# Design review: a minibinder against ester cyclase

The target was an ester cyclase from the Terrabacteria group, possibly a single domain of the protein.

Target sequence: MSTERTRETMEAYLDALMKRGAYGQYFTDAVTFTLMGSGQAVQGQPAVEGFIRFLHEQAFDAQPRVRTVISGDGQAALEADFIGTHAGEFLGVPATGRSVHVPYSVTYDLAGDKITALRVYMPMDVLMQQLSASAPAPAGA

Starting binder sequence: MTAEEAFKFLQKNGYFYFRLPDYNPDPLDLSLLDDDTEFAVIDKNGKQHIWTLKEIKELMRKQ

In silico complex, binder last:
């Protein structure tokens, strides 16, 4: 595995992710996805892809906006923004139609042309605050 | 059956879970959760469910 190979794989993966294409092809069968805030981890390409699609295509109509990608030999890091609209029920909150813009990061392990692990740092409190009704100085407060 | 066993079952089966209403899944002391605590659970097909801990434990028993 080389740094250039890792960079190429990450570029292809992120392009497919942003286009809602077949990005699951860049995961190994046993890929792991860890939410670093809780430590909970899920293994398996269908479950990992399913959760990512739940976020981007069901709960939200959203896409990542890449700020930075750092690639090493068999490892990568992403700094991005989760940008979109709250379009479906999310964690018990019915669709609000509110815009969301949440910075987040992910670190990756890779082997060959595939991602073997994602470690996701998503600030859930920031996301959930954006879904809350927050009117500037309402008359009846 | 313990909350820890229930959550390991969810993770083994490809489910993500989030404690409600605070959405923060804090695993530090799962023994303090009661059976009425609600979770948003996203299954391996990307479908969201709202389940209590009791319901999650019952799902385990039916496997």

All structures and outcomes here were computed, so they are predictions of binding rather than measurements.

## 1. F18M

The F18M mutation, in the binder's first strand, weakened the modelled interaction relative to the starting design. F18 had rested against the target's L35, F51 and L91, a hydrophobic group well suited to an aromatic ring. The methionine variant could not be placed reliably on the target, so its contacts were unknown, though a flexible chain may have been a poor substitute for the flat ring. The starting design remained the baseline.

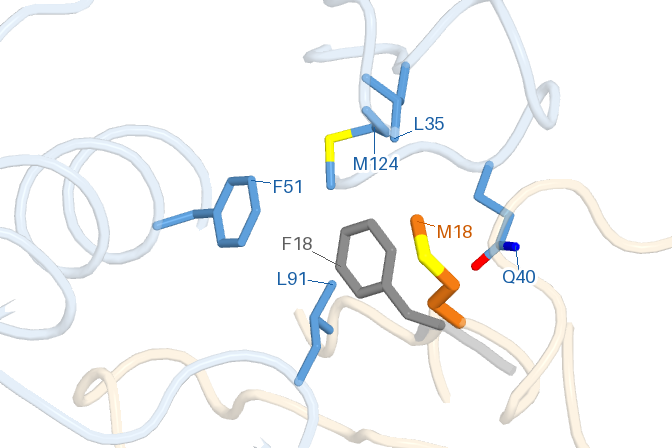
F18M is shown with the old side chain in gray, the new one in orange, and target residues L35, Q40, F51, L91 and M124 in blue. Here and below, any dashes link polar atoms that lie close in one sampled model; the description keeps to bonds found in a majority of the models.

## 2. P25I

P25I, in a binder loop, left predicted binding about the same and was not kept. The proline had only grazed the target's Q40, and isoleucine found no lasting contact. Elsewhere, the hydrogen bond from binder Q48 to the backbone of target E89 disappeared at no evident cost.

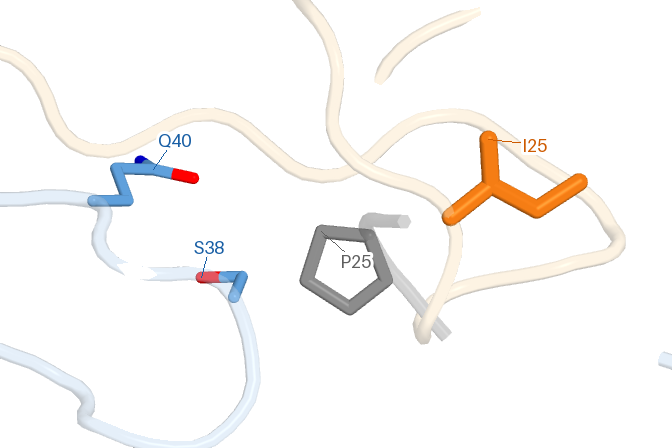
P25I is shown beside target residues S38 and Q40.

## 3. Y23V

With Y23V, in the same loop, the binder was predicted to bind about as well as the baseline. Valine met the target's L91 and M128 just as tyrosine had, suggesting that a smaller nonpolar group could serve here without the ring or hydroxyl. The baseline kept Y23.

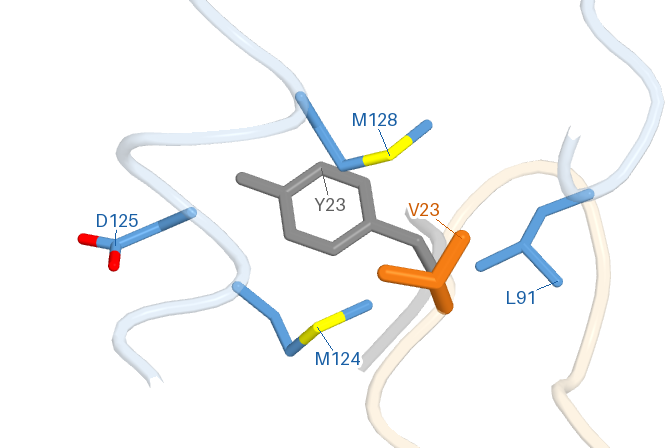
Y23V appears with target residues L91, M124, D125 and M128.

## 4. K44A

The modelled interaction became stronger with K44A, in the loop after the binder's second strand. Both lysine and alanine lay against the target's A47, so no new partner explained the gain. A methyl group may have suited this small, nonpolar helix residue better than a long, charged chain did. K44A was carried forward into the new baseline.

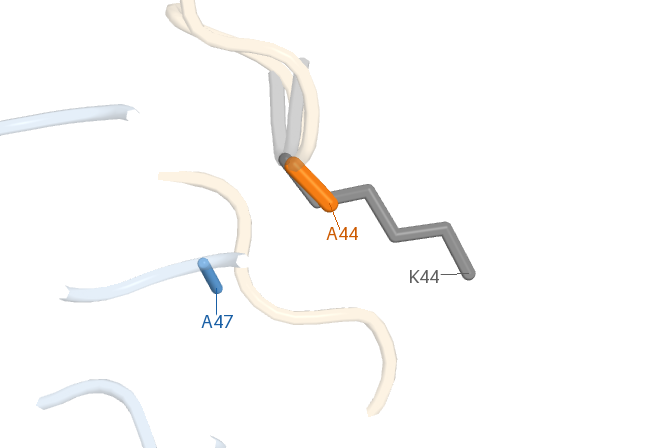
K44A is shown next to target residue A47.

## 5. L28I

The binder loop mutation L28I made no appreciable difference to predicted binding. Neither leucine nor its isomer held a consistent contact with the target. Binder Y23 picked up a contact with target M124, but this brought no evident benefit, and the variant was set aside.

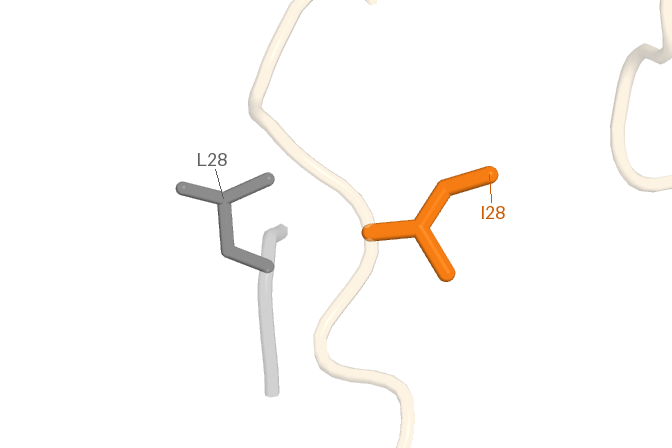
L28I is shown with the old binder laid onto the new pose and no target residue near enough to draw.

## 6. F18T

Placing threonine in the first strand, F18T, gave a variant predicted to bind worse. T18 still reached the target's L91 but lost L35 and F51, and binder F16 also came away from target F33. A short, partly polar side chain probably could not span this hydrophobic surface, and the effect seemed to spread along the strand. F18 stayed.

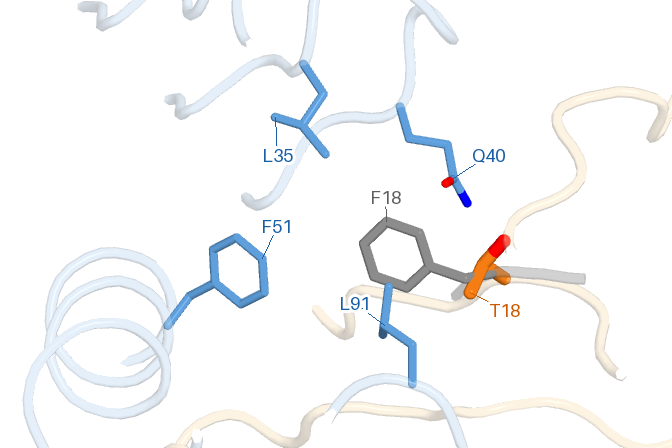
F18T is shown among target residues L35, Q40, F51 and L91.

## 7. K12D

Predicted binding was essentially unchanged by K12D, in the binder's first helix. Neither residue engaged the target steadily, which probably explains why reversing the charge mattered so little. The contact between binder Y23 and target M124 appeared again without a gain, and the mutation was not adopted.

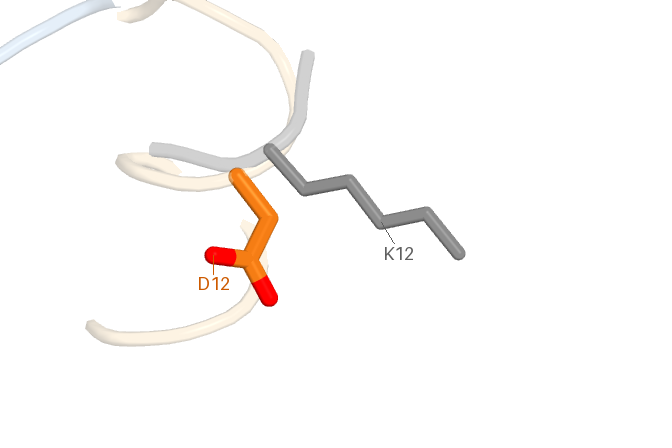
K12D is shown with no target residue close enough to draw.

## 8. I42E

I42E, in the binder's second strand, made the modelled interaction far weaker. Isoleucine had sat against F51 and F54, aromatic residues on a target helix, whereas the glutamate variant had no dependable bound arrangement. A likely reason was the cost of removing water from a carboxylate beside nonpolar rings that offered no compensating charge. The baseline retained I42.

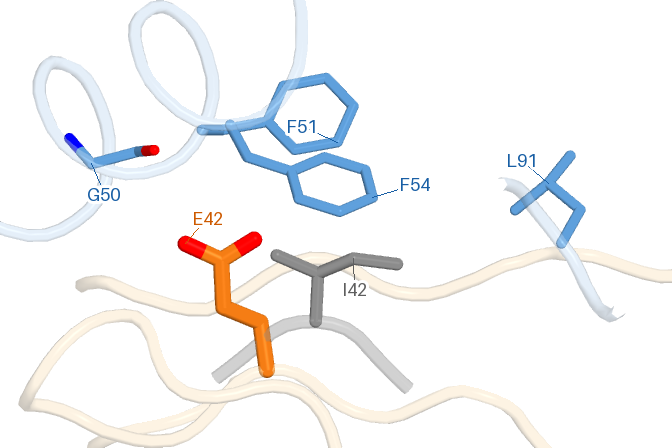
I42E is shown with the variant laid onto the earlier design's pose, near target residues G50, F51, F54 and L91.

## 9. F16L

The first-strand variant F16L was predicted to bind worse and was dropped. F16 had touched a broad patch formed by the target's F33, L35, Q40, V42 and F51. Leucine retained Q40, V42 and F51 but no longer reached F33 or L35. It was still hydrophobic, so the loss pointed to the reach and shape of the ring.

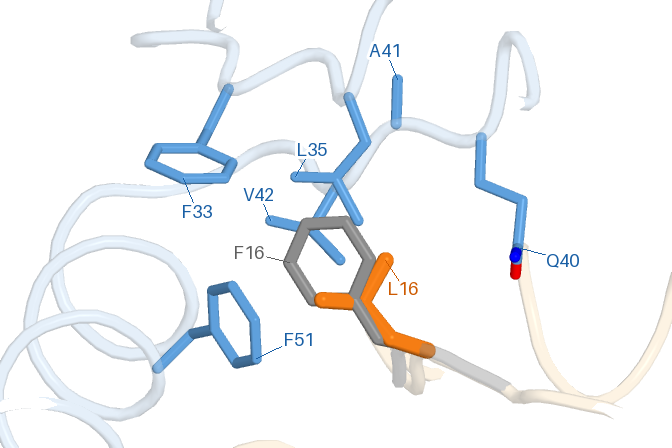
F16L appears with target residues F33, L35, Q40, A41, V42 and F51.

## 10. A44F

Introducing a ring into the binder loop with A44F weakened the modelled interaction. Phenylalanine contacted the target's A47, as alanine had, and found no further partner, although binder Y23 gained target M124. Since alanine had also outperformed lysine, small size seemed to matter more here than added hydrophobic surface. A44 remained in the baseline.

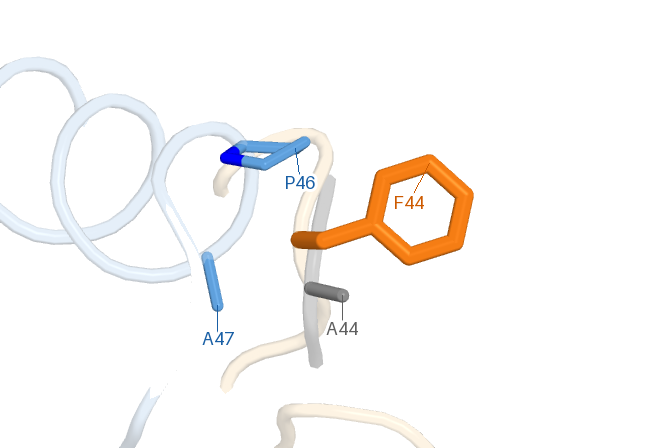
A44F is shown beside target residues P46 and A47.

## 11. F18L

F18L, in the first strand, was predicted to bind far worse. The ring's contacts with target L35, F51 and L91 gave way to a complex too uncertain to interpret. Methionine, threonine and leucine had all fallen short, suggesting a preference for a broad aromatic face, although the contacts did not explain why leucine fared worst. The baseline kept F18.

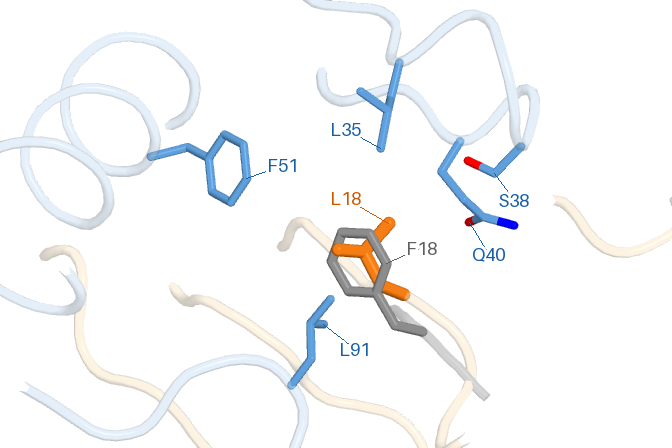
F18L is shown with target residues L35, S38, Q40, F51 and L91.

## 12. Q11L

With Q11L, in the binder's first helix, the modelled interaction became far stronger. Glutamine had only brushed Q40, A41 and V42 on a target strand, while leucine settled against Q40. It may have covered the nonpolar stem of that side chain, extending the packing that binder F16 and Y17 already provided there. The change in contacts was modest for so large a gain. Q11L joined K44A in the baseline.

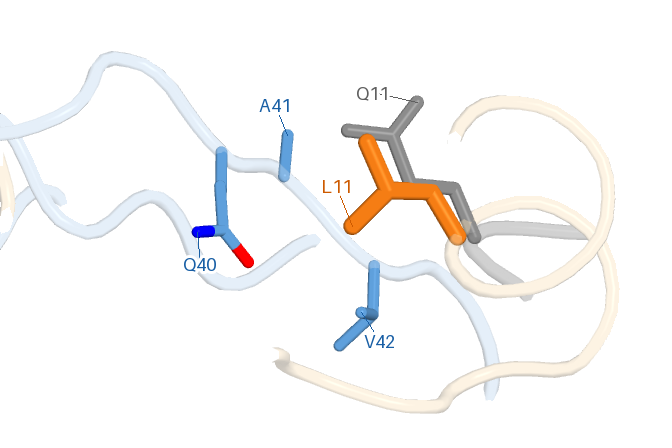
Q11L is shown alongside target residues Q40, A41 and V42.

## 13. G14I

Predicted binding fell sharply with G14I, in the loop leading into the binder's first strand. Glycine had made only glancing contact with the target's V42 and A47, and the variant could not be positioned with confidence. A branched side chain may have lacked room, or the loop may have needed backbone angles that glycine adopts more easily. G14 was retained.

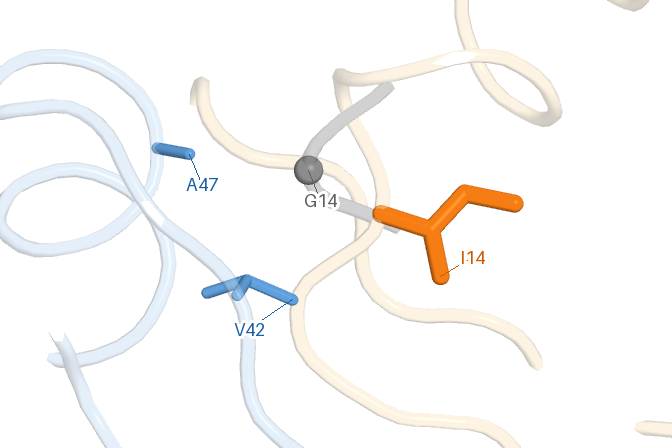
G14I is shown with the variant laid onto the earlier design's pose, beside target residues V42 and A47.

## 14. F16M

The first-strand mutation F16M produced a weaker modelled interaction and was not kept. Methionine reached the same target residues as phenylalanine, namely F33, L35, Q40, V42 and F51, so lost partners could not account for the result. Taken with F16L, it suggested that a rigid ring filled this patch better than an aliphatic chain, even one with enough reach.

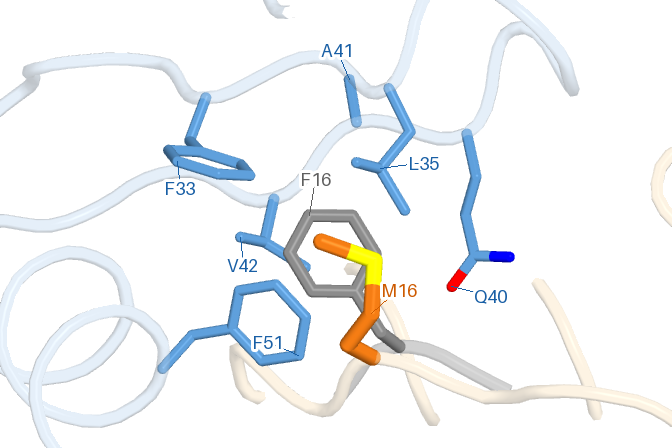
F16M is shown among target residues F33, L35, Q40, A41, V42 and F51.

## 15. P25G

The loop variant P25G was predicted to bind much like the baseline, which stayed as it was. Proline had lain at the fringe of the target's G37 and S38, and glycine made no persistent contact. With isoleucine also tolerated, neither the proline's rigidity nor its light contact seemed important.

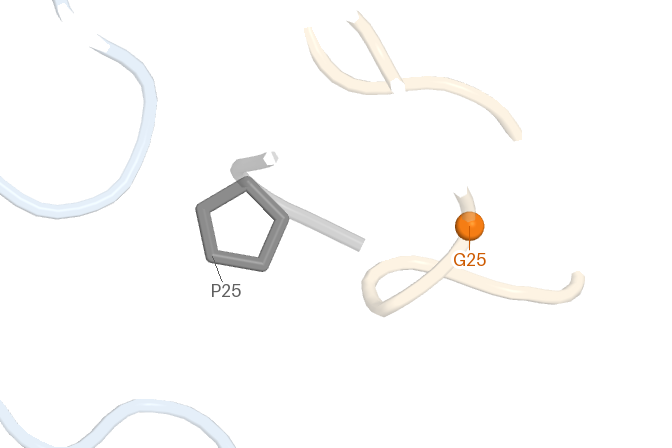
P25G is shown with the old binder laid onto the new pose and no target residue within drawing distance.

## 16. D26L

Removing a charge from the same loop with D26L had no clear effect on the modelled interaction. Neither aspartate nor leucine stayed in contact with the target, so the added hydrophobic surface apparently had nothing to cover. The mutation was left out.

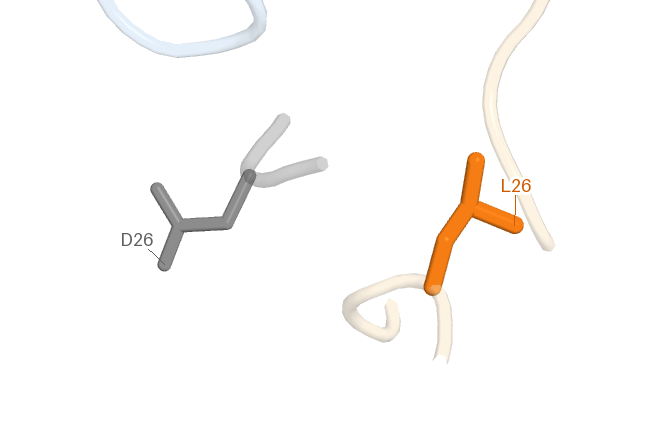
D26L appears with the old binder laid onto the new pose, with no target residue close enough to include.

## 17. G46H

G46H, in the binder's third strand, greatly weakened the modelled interaction. Glycine had skimmed the target helix at G50, F51, F54 and Q58. Histidine pressed against G50, F51 and F54 and hydrogen-bonded to the F51 backbone. Binder Y23 also gained a hydrogen bond to the backbone of target L91, and binder I42 gained contact with that leucine.

However, the binder's F18, L20 and A44 lost their respective contacts with target F51, L91 and A47. The bulky ring probably shifted the binder, trading established packing for less useful contacts. G46 stayed.

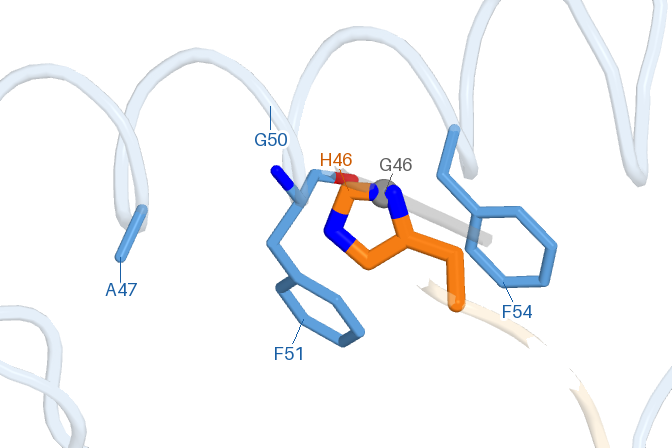
G46H is shown with target residues A47, G50, F51 and F54.

## 18. G46P

Proline at the same binder position, G46P, left predicted binding roughly level. It lay against the target's G50 and F54, and its backbone formed a hydrogen bond with target Q58. Unlike histidine, this compact residue apparently fitted without displacing other contacts, but its additions gave no net advantage and it was not adopted.

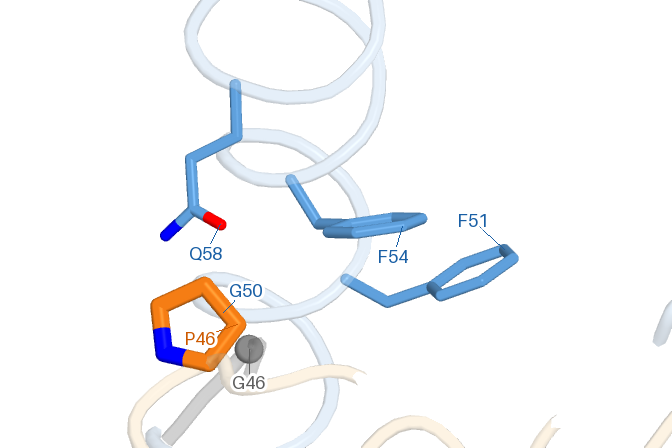
G46P appears beside target residues G50, F51, F54 and Q58.

## 19. Q48N

Shortening a third-strand side chain with Q48N gave a variant predicted to bind far worse. Glutamine had rested on the target's F54 and E89 and hydrogen-bonded to the backbone of E89 and L91. Asparagine kept the E89 packing and the L91 bond but lost F54 and the E89 bond, while binder F18 separated from target F51.

The E89 bond had also vanished in P25I without penalty, so its loss alone was an unlikely explanation. Glutamine's extra methylene probably let it pack and reach the target loop without pulling the binder out of place. Q48 was retained.

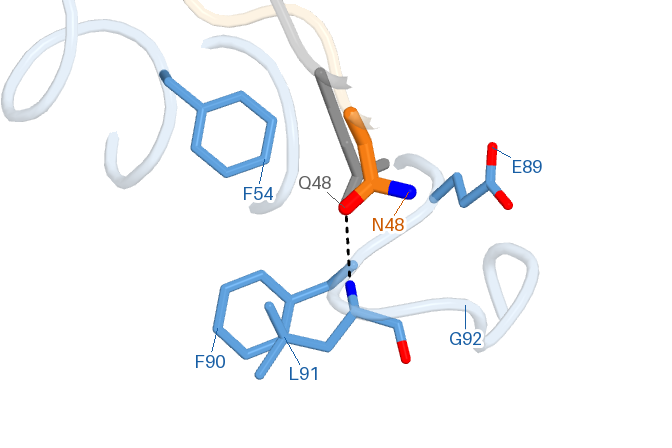
Q48N is shown with target residues F54, E89, F90, L91 and G92.

## The final design

The best design was variant 12, carrying K44A and Q11L. It was predicted to bind far better than the starting design, with moderate confidence in the modelled interface.

Final binder sequence: MTAEEAFKFLLKNGYFYFRLPDYNPDPLDLSLLDDDTEFAVIDANGKQHIWTLKEIKELMRKQ

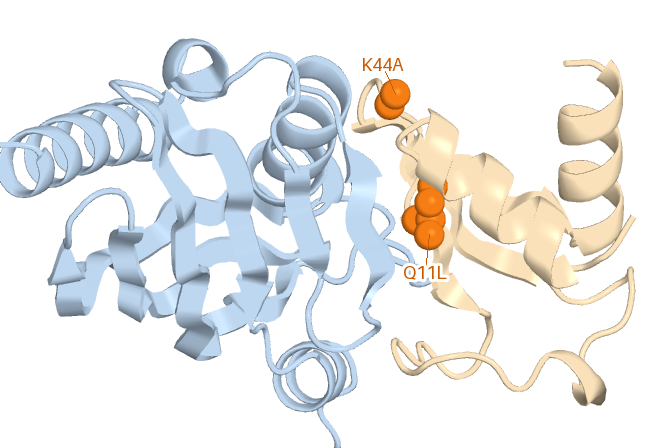
The whole final complex is shown with the target in pale blue, the binder in pale orange, and the side chains changed by Q11L and K44A as orange spheres.

## What this target wants from a binder

The predictions favored a closely fitted hydrophobic center. Binder F16 covered the target's F33, L35, Q40, V42 and F51, while binder F18 bridged target L35, F51 and L91. Phenylalanine outperformed every replacement tried at both positions, though other aromatics were untested. Binder position 42 favored nonpolar isoleucine over glutamate against target F51 and F54, and position 48 favored glutamine's reach to target F54 and the backbone of E89 and L91.

Around that center, the predicted gains came from leucine at binder position 11, against target Q40, and a small alanine at position 44, against target A47. Binder Y17 made a backbone hydrogen bond to target Q40, and binder L20 and A40 contacted target L91, but these positions were never varied. Binder position 23 accepted valine in place of tyrosine, and the mutations tried at 12, 25, 26 and 28 changed little.

On the binder, the predictions argued against removing the rings at 16 and 18, placing a negative charge at 42, shortening Q48, or putting bulky side chains at 14, 44 and 46, although compact proline was tolerated at 46.